Student: Which surface of the target does the binder cover? The target is a bacterial DUF86 domain-containing protein. The binder is a nanobody, a single antibody domain with three variable loops called CDRs.
Target sequence: MSISERYRQILERIDQESDHLYEILPESTNKALRLVDIATEELQDLVDSVGEIPQFQLEAKLSPVLLDAHGYLDRARVMLEKDGHQRAVDIIWELEQGIYRLLNDL
Starting binder sequence: QVQLQESGGGLVQPGGSLRLSCAASGSISSIKYMGWYRQVPGKERELVATIDNDDYTMFADSARGRFTISRGNAKNTVYLQMNNLKPEDTAVYYCWSLSQGPNVEITWGQGTQVTVSS

In silico complex, binder last:
């Protein structure tokens, strides 16, 4: 699977899980869920052009976007963990691991 | 251009600790991330930890709970505190930085050897 396909897959997965989290979590968690939304927005900026990035530019172009998105997800995860929302914590952790694996393979 | 200089590597017994330092110089105002990779010769590099300008951190699973990344007072030096070291932590550790401005630049240090052995 190409780097661009993996990037799109990560964004699609985060978007799907964000919708799921809004369905299962109470309104009191909206601050954390907005951080997940910001991670989606960060990734969205490149999604239409990621397939056009030359191989030698992928690390420089994708690393800052992936690191930013990871940071927002981790902030959300920490907030939800403090409030005891363990299923949401596990979901976000898996999203973070997806980003981490792509960062490692750049 | 950014220049990075690592220090603090060495030989340590299992269960021991080391503290790595990375000093950045040059065009440091545009640095957004600093962090550490490690590499065993013949294997792919592994991202160990990062720290951003707001002191948010990311860690590899293998480092989580054992390593701490922090920033010095002047914000151009980053430390990796490595505790409860294991033989699997043996690698060359590279500092890196990501500068974000009109162009994104990634800079690597020269590397410092960490060896965990009896």

Tutor: It covers a mostly helical face of the target. One stretch runs from Glu59 to Val78, and a second, from Trp93 to Asn104, lies beside it, with Leu106 in a loop at the edge. The surface is mixed: Ala60, Pro64, Leu67 and Leu103 are greasy, Glu59, Asp68 and Asp74 are acidic, and Arg75 is basic. In the starting model, the binder's Lys32 forms a salt bridge with the target's Asp68, and its Arg45 forms one with Glu59. The backbone of the binder's Leu47 hydrogen-bonds to the target's Tyr100 and Asn104. Numbers simply count along each chain, not by an antibody scheme. Nothing here was measured in a laboratory: the structures and the binding outcomes are all computed.

Student: The starting design is our first reference, then. Could you give me your verdict on Tyr33Met + Tyr56Trp: a help, a hindrance, or neither? Tyr33, in CDR1, lies against the target's Leu67 and hydrogen-bonds to Asp68 and to the backbone of Leu67 and Asp68. Tyr56, in CDR2, rests on Arg75.

Tutor: A hindrance, and a large one, by prediction. The reference stays. The model finds no trustworthy placement for this variant, so there are no new contacts to read. Methionine offers neither the aromatic ring nor the hydroxyl of Tyr33, which may matter, but two replacements came together and the blame can't be divided.

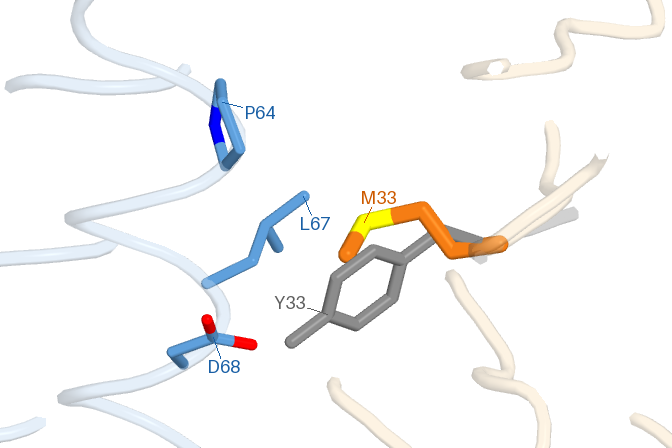
Tyr33Met near the target's Pro64, Leu67 and Asp68, with the old side chain gray, the new one orange and the target's residues blue. These views use one predicted model apiece and draw its polar contacts as dashes; a bond that most other predictions lack is treated as absent in the text.

Student: Does Val104Arg + Ile106Gln strengthen binding? Both sit in CDR3. Val104 touches the target's Ala60 and Pro64, and Ile106 lies against Glu59.

Tutor: No, binding is predicted to get much weaker, and the reference is unchanged. Again the variant has no reliable modelled pose. A likely reason is that both replacements put polar side chains, one of them charged, where small greasy ones had met Ala60 and Pro64. The pair doesn't show which did more harm.

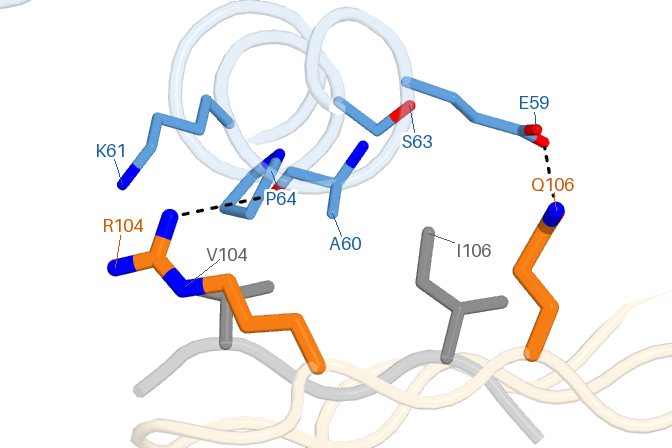
Val104Arg and Ile106Gln, with the target's Glu59, Ala60, Lys61, Ser63 and Pro64.

Student: Is the Asp52Asn + Ile106Leu variant a stronger binder? Asp52, in CDR2, has no steady contact with the target in the reference, while Ile106 still lies against Glu59.

Tutor: No, it is predicted to bind about as well, so the reference is kept. Asn52 has no steady contact either, and Leu106 still meets the target's Glu59. Leucine and isoleucine are alike in size and greasiness, which probably explains why little changes at 106.

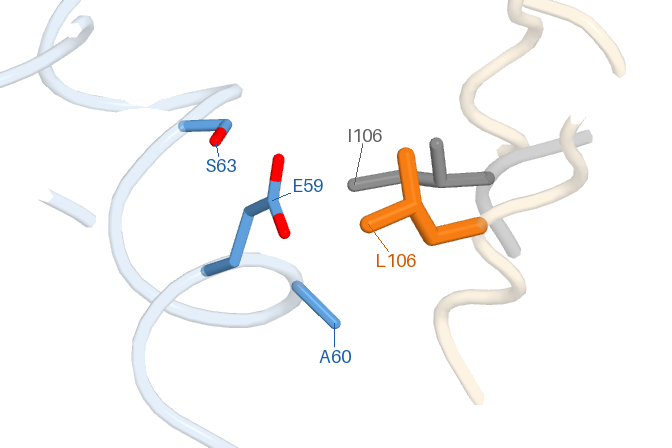
Ile106Leu beside the target's Glu59, Ala60 and Ser63.

Student: I'm worried Gln100His might wreck binding. Should I be? Gln100 is in CDR3 and only grazes the target's Pro64.

Tutor: No, the prediction is that it leaves binding alone. The reference stays as it was. His100 makes no steady contact with the target, so a faint touch has been given up at no visible cost. The side chain at this position seems to have had little to contribute.

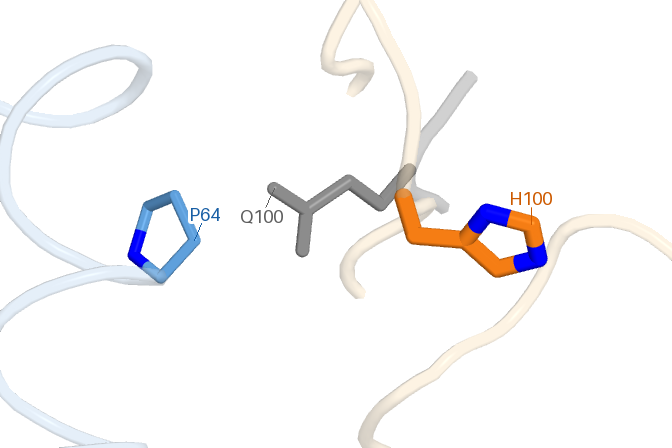
Gln100His near the target's Pro64.

Student: Is the Tyr56Asp + Ile106Leu variant predicted to bind less well than the reference? Tyr56 rests on the target's Arg75, and an acid there sounds attractive. Ile106 is against Glu59.

Tutor: Yes, the prediction is for much weaker binding, and the reference holds. No dependable pose emerges, so a charge pairing with Arg75 can't be confirmed. Ile106Leu was harmless alongside Asp52Asn, so suspicion falls on Asp56, though that isn't proof. Aspartate is small and lacks tyrosine's broad aromatic surface, which may be what the site misses.

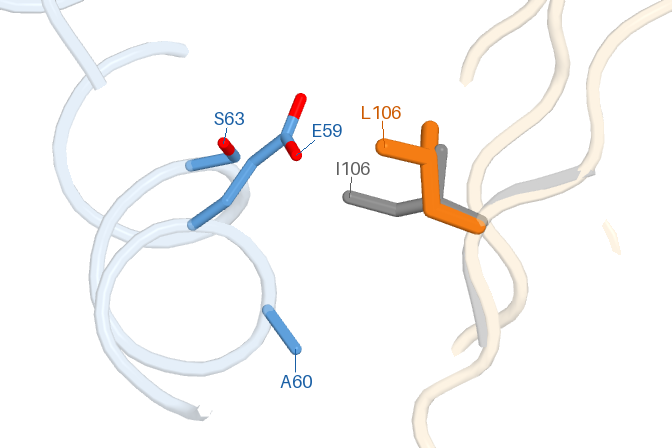
Ile106Leu, with the variant laid onto the earlier design's pose, near the target's Glu59, Ala60 and Ser63.

Student: Is binding preserved in the Tyr33Phe + Tyr56Trp variant? Tyr33 has its hydrogen bonds at Leu67 and Asp68, and Tyr56 its place on Arg75.

Tutor: Preserved and improved, according to the prediction, so this variant becomes the reference. Phe33 gives up the hydrogen bonds but stays on the target's Leu67. Trp56 reaches Gly71 and Asp74 as well as Arg75. Elsewhere, the binder's Met58 loses touch with Tyr100, and its Val104 with Pro64. Trp56's larger aromatic surface is a plausible source of the gain, though the pair leaves that unproven. The comparison with Tyr33Met is cleaner: alongside the same Trp56, phenylalanine is predicted to do far better than methionine at 33.

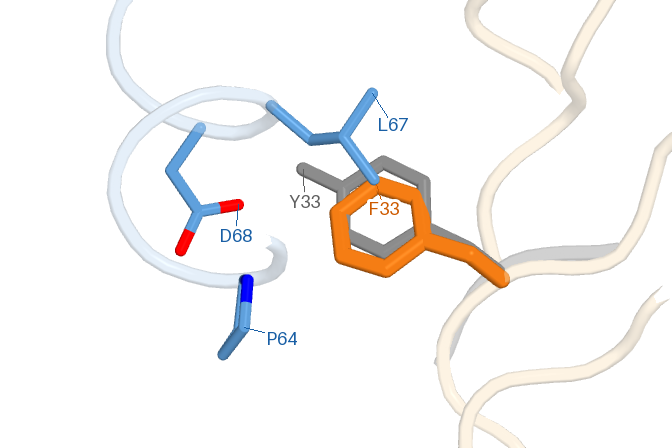
Tyr33Phe against the target's Pro64, Leu67 and Asp68.

Student: What's your verdict on Leu98Pro: a help, a hindrance, or neither? Leu98, in CDR3, sits against the target's Ser63 and Pro64.

Tutor: A help, by prediction, and it is carried forward as the new reference. Pro98 itself keeps only Pro64. Around it, the binder's Phe33 now also meets Asp68, Met58 regains Tyr100, and Trp96 adds Ser63. Two uneasy pairings of like charge also disappear: the binder's Glu44 near the target's Asp105, and its Arg64 near Arg77. That relief may contribute, but the contacts don't fully explain the gain.

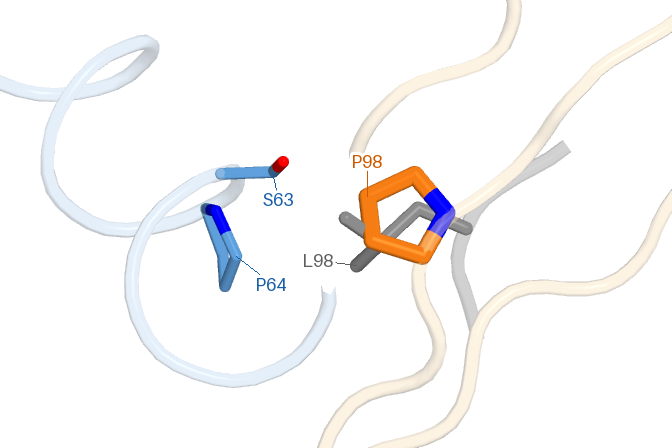
Leu98Pro beside the target's Ser63 and Pro64.

Student: Does Phe33Leu + Gln100Trp strengthen binding? Phe33 now touches the target's Pro64, Leu67 and Asp68, and Gln100 still only grazes Pro64.

Tutor: No, binding is expected to weaken a great deal, and the reference remains. The model can't settle on a pose. Leucine is greasy but not aromatic, so losing the ring at 33 may hurt, as it may have with methionine. Trp100 is also far bulkier than glutamine, and the two effects can't be separated.

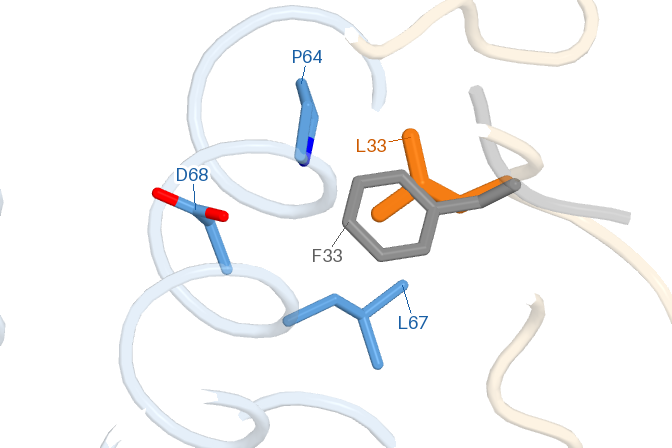
Phe33Leu near the target's Pro64, Leu67 and Asp68.

Student: Is the Lys32Tyr + Ile106Phe variant a stronger binder? Lys32, in CDR1, holds its salt bridge with the target's Asp68, and Ile106 touches Glu59 and Ala60.

Tutor: No, it's predicted to be a much weaker binder, so the reference stands. The modelled binder settles in a different pose, with Tyr32 against the target's Lys31 and Phe106 against Asp37, Ile38 and Glu41. Tyrosine can't replace lysine's positive charge opposite Asp68, which may have helped loosen the original arrangement. The larger Phe106 could equally be responsible.

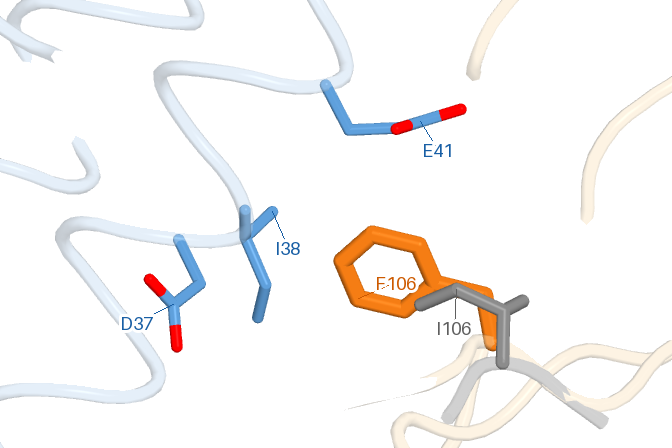
Ile106Phe in the new pose, with the old binder laid onto it, near the target's Asp37, Ile38 and Glu41.

Student: I'm worried Phe33Tyr + Thr57Ala might wreck binding. Should I be? Phe33 is in contact with Pro64, Leu67 and Asp68, and Thr57, in CDR2, lightly brushes the target's His70 and Asp74.

Tutor: No, it is predicted to enhance it, and this variant becomes the reference. Tyr33 recovers the hydrogen bonds to Asp68 and to the backbone of Leu67 and Asp68, while still resting on both residues. Ala57 merely brushes Asp74. The restored polar contacts may help, but the credit is shared until something separates the two.

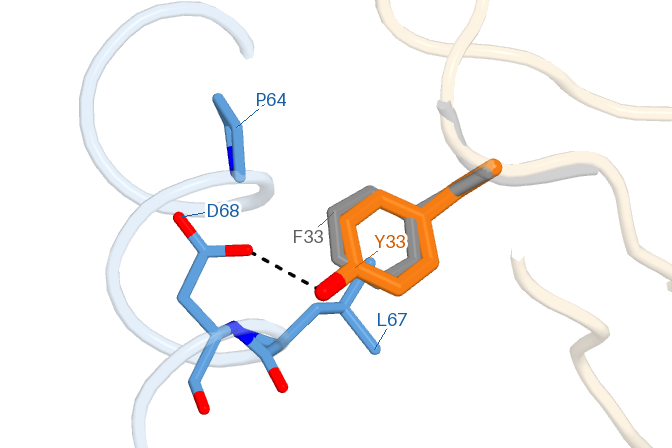
Phe33Tyr with the target's Pro64, Leu67 and Asp68.

Student: Is the Tyr33Phe + Ile106Val variant expected to bind less well than the reference? It removes those hydrogen bonds again and trims Ile106, which lies on Glu59 and Ala60.

Tutor: No, comparable binding is predicted, and the reference is retained. Phe33 touches the target's Pro64, Leu67 and Asp68, Val106 keeps Glu59 and Ala60, and the binder's Pro98 picks up Ser63. The aromatic ring and the greasy contact both survive, which probably keeps things level. It also suggests that the hydroxyl at 33 is worth little overall, unless Val106 is masking a loss.

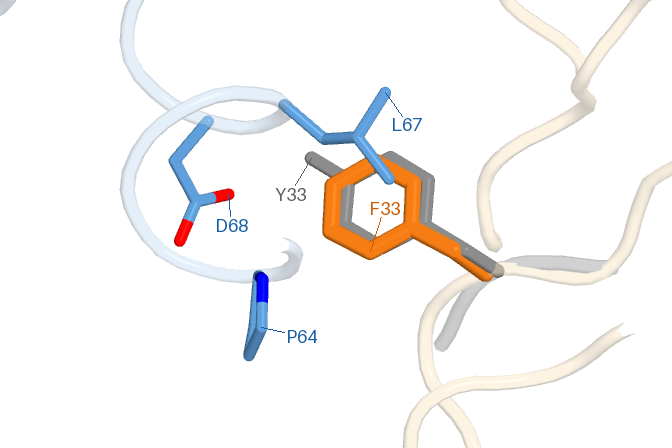
Tyr33Phe near the target's Pro64, Leu67 and Asp68.

Student: Is binding preserved in the Asp52Asn + Val104Ile variant? In this reference, Asp52 does have a partner, a salt bridge with the target's Arg75. Val104 touches Ala60.

Tutor: Yes, essentially preserved in the prediction, with no change of reference. Asn52 has no steady contact, and the neighboring Asp54 loses its own salt bridge with Arg75. Ile104 meets Gln57, Ala60 and Lys61. Trp56 drops a hydrogen bond to Asp74 but gains Gly71 and Tyr72, while Tyr33 trades its packing against Asp68 for Pro64. The larger greasy side chain at 104 may offset the lost charge pairing.

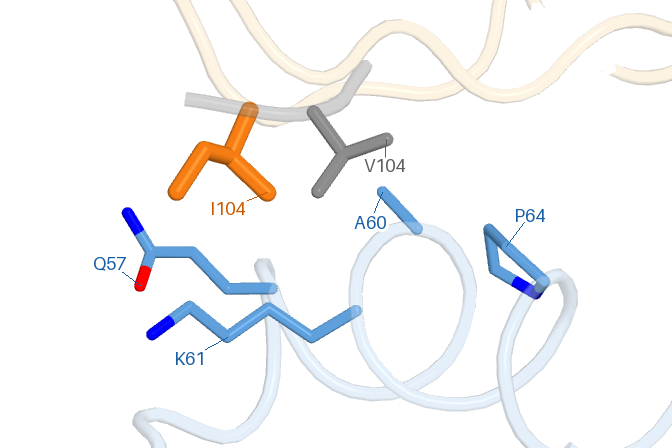
Val104Ile with the target's Gln57, Ala60, Lys61 and Pro64.

Student: What's your verdict on Asp54Pro: a help, a hindrance, or neither? Asp54, in CDR2, forms a salt bridge with the target's Arg75.

Tutor: A severe hindrance, by prediction, so the reference is untouched. Pro54 has no steady contact. The binder's Asp52 loses its salt bridge with Arg75 too, and Arg45 its hydrogen bond to the backbone of Leu106. Proline has no charge to offer Arg75, but that can't be the whole story: the previous variant lost both salt bridges and held level.

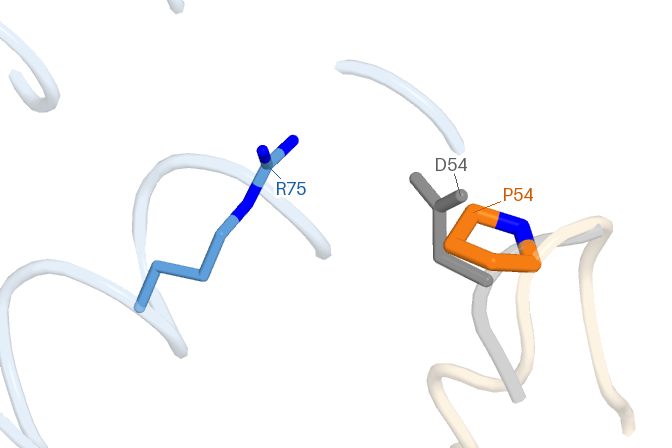
Asp54Pro near the target's Arg75.

Student: Does Pro98Ser + Ile106Asn strengthen binding? Pro98 now only skims the target's Pro64, and Ile106 rests on Glu59 and Ala60.

Tutor: No, binding is predicted to get far weaker, and the reference stays. The pose is too uncertain to give contacts. Both replacements swap a greasy side chain for a polar one, a poor match for Pro64 and Ala60. Position 106 has tolerated leucine and valine, so asparagine is a reasonable suspect, but Ser98 came with it.

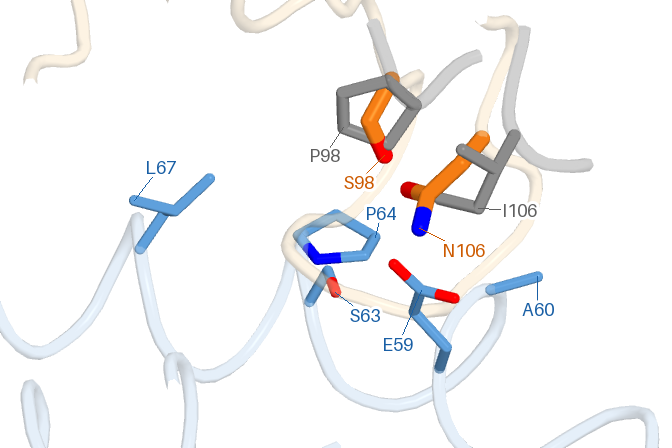
Pro98Ser and Ile106Asn, laid onto the earlier design's pose, with the target's Glu59, Ala60, Ser63, Pro64 and Leu67.

Student: Is the Asp54Ile variant a stronger binder? The same salt bridge with Arg75 is at stake.

Tutor: No, it's predicted to be a weaker binder, though the drop is smaller than with proline. The reference is kept. Ile54 makes no steady contact with the target, and the binder's Arg45 again loses its hydrogen bond to the backbone of Leu106. An uncharged side chain can't pair with Arg75, which probably accounts for part of the loss.

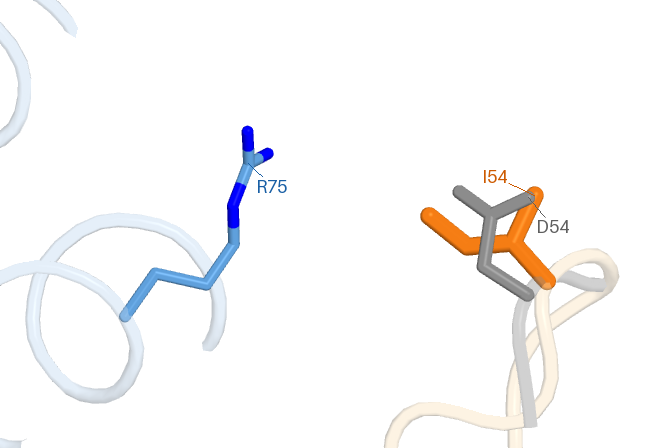
Asp54Ile near the target's Arg75.

Student: I'm worried Asp54Trp + Trp96Leu might wreck binding. Should I be? Asp54 pairs with Arg75, while Trp96, in CDR3, hydrogen-bonds to the target's Glu59 and touches Ser63 and Leu67.

Tutor: Yes, binding is predicted to worsen sharply, and the reference remains. No credible pose comes out. Leu96 can't form a side-chain hydrogen bond and has less surface than tryptophan, while Trp54 lacks the acid's charge. Either could be to blame.

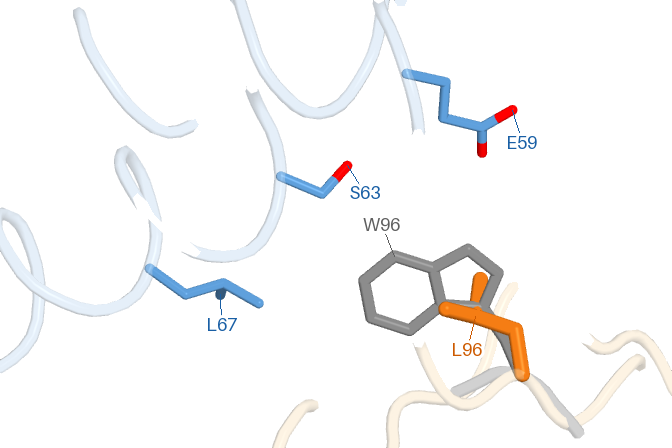
Trp96Leu, laid onto the earlier design's pose, near the target's Glu59, Ser63 and Leu67.

Student: Which design comes out best overall?

Tutor: The Phe33Tyr + Thr57Ala variant, predicted to bind far better than the starting design. It differs from the start by Tyr56Trp, Thr57Ala and Leu98Pro, with Tyr33 back to the original residue.
Final binder sequence: QVQLQESGGGLVQPGGSLRLSCAASGSISSIKYMGWYRQVPGKERELVATIDNDDWAMFADSARGRFTISRGNAKNTVYLQMNNLKPEDTAVYYCWSPSQGPNVEITWGQGTQVTVSS

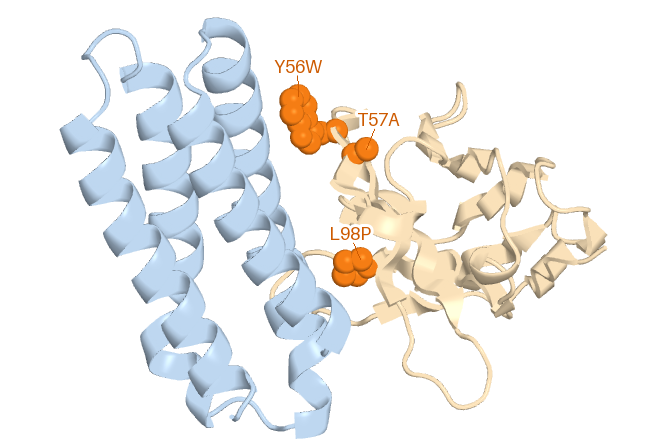
The whole final complex, with the target pale blue, the binder pale orange and the side chains that differ from the start shown as orange spheres.

Student: So what does this target want from a binder?

Tutor: The predictions favor an aromatic residue at 33, against Leu67 and Asp68. Tyrosine and phenylalanine both serve, while methionine and leucine appeared only in failing pairs. At 56 they favor a broad aromatic, with tryptophan spanning Asp74, Arg75 and Val78; aspartate looks like one to avoid. Position 54 should stay acidic, facing Arg75, since isoleucine and, more severely, proline each did harm alone. Asparagine at 52 was tolerated in both its pairings.

In CDR3, 104 and 106 suit modest greasy side chains against Ala60 and Glu59. Valine or isoleucine works at 104, and isoleucine, leucine or valine at 106. Polar replacements there, and phenylalanine at 106, are best avoided, though each was tried only in a pair. Proline at 98 is favored over leucine. Keeping Trp96 near Glu59 and Leu67, and Lys32 opposite Asp68, is the cautious choice, because their replacements failed only in company. The framework contacts, Arg45 with Glu59 and Leu47 with Tyr100 and Asn104, were never altered directly, so their importance is inferred from the model alone.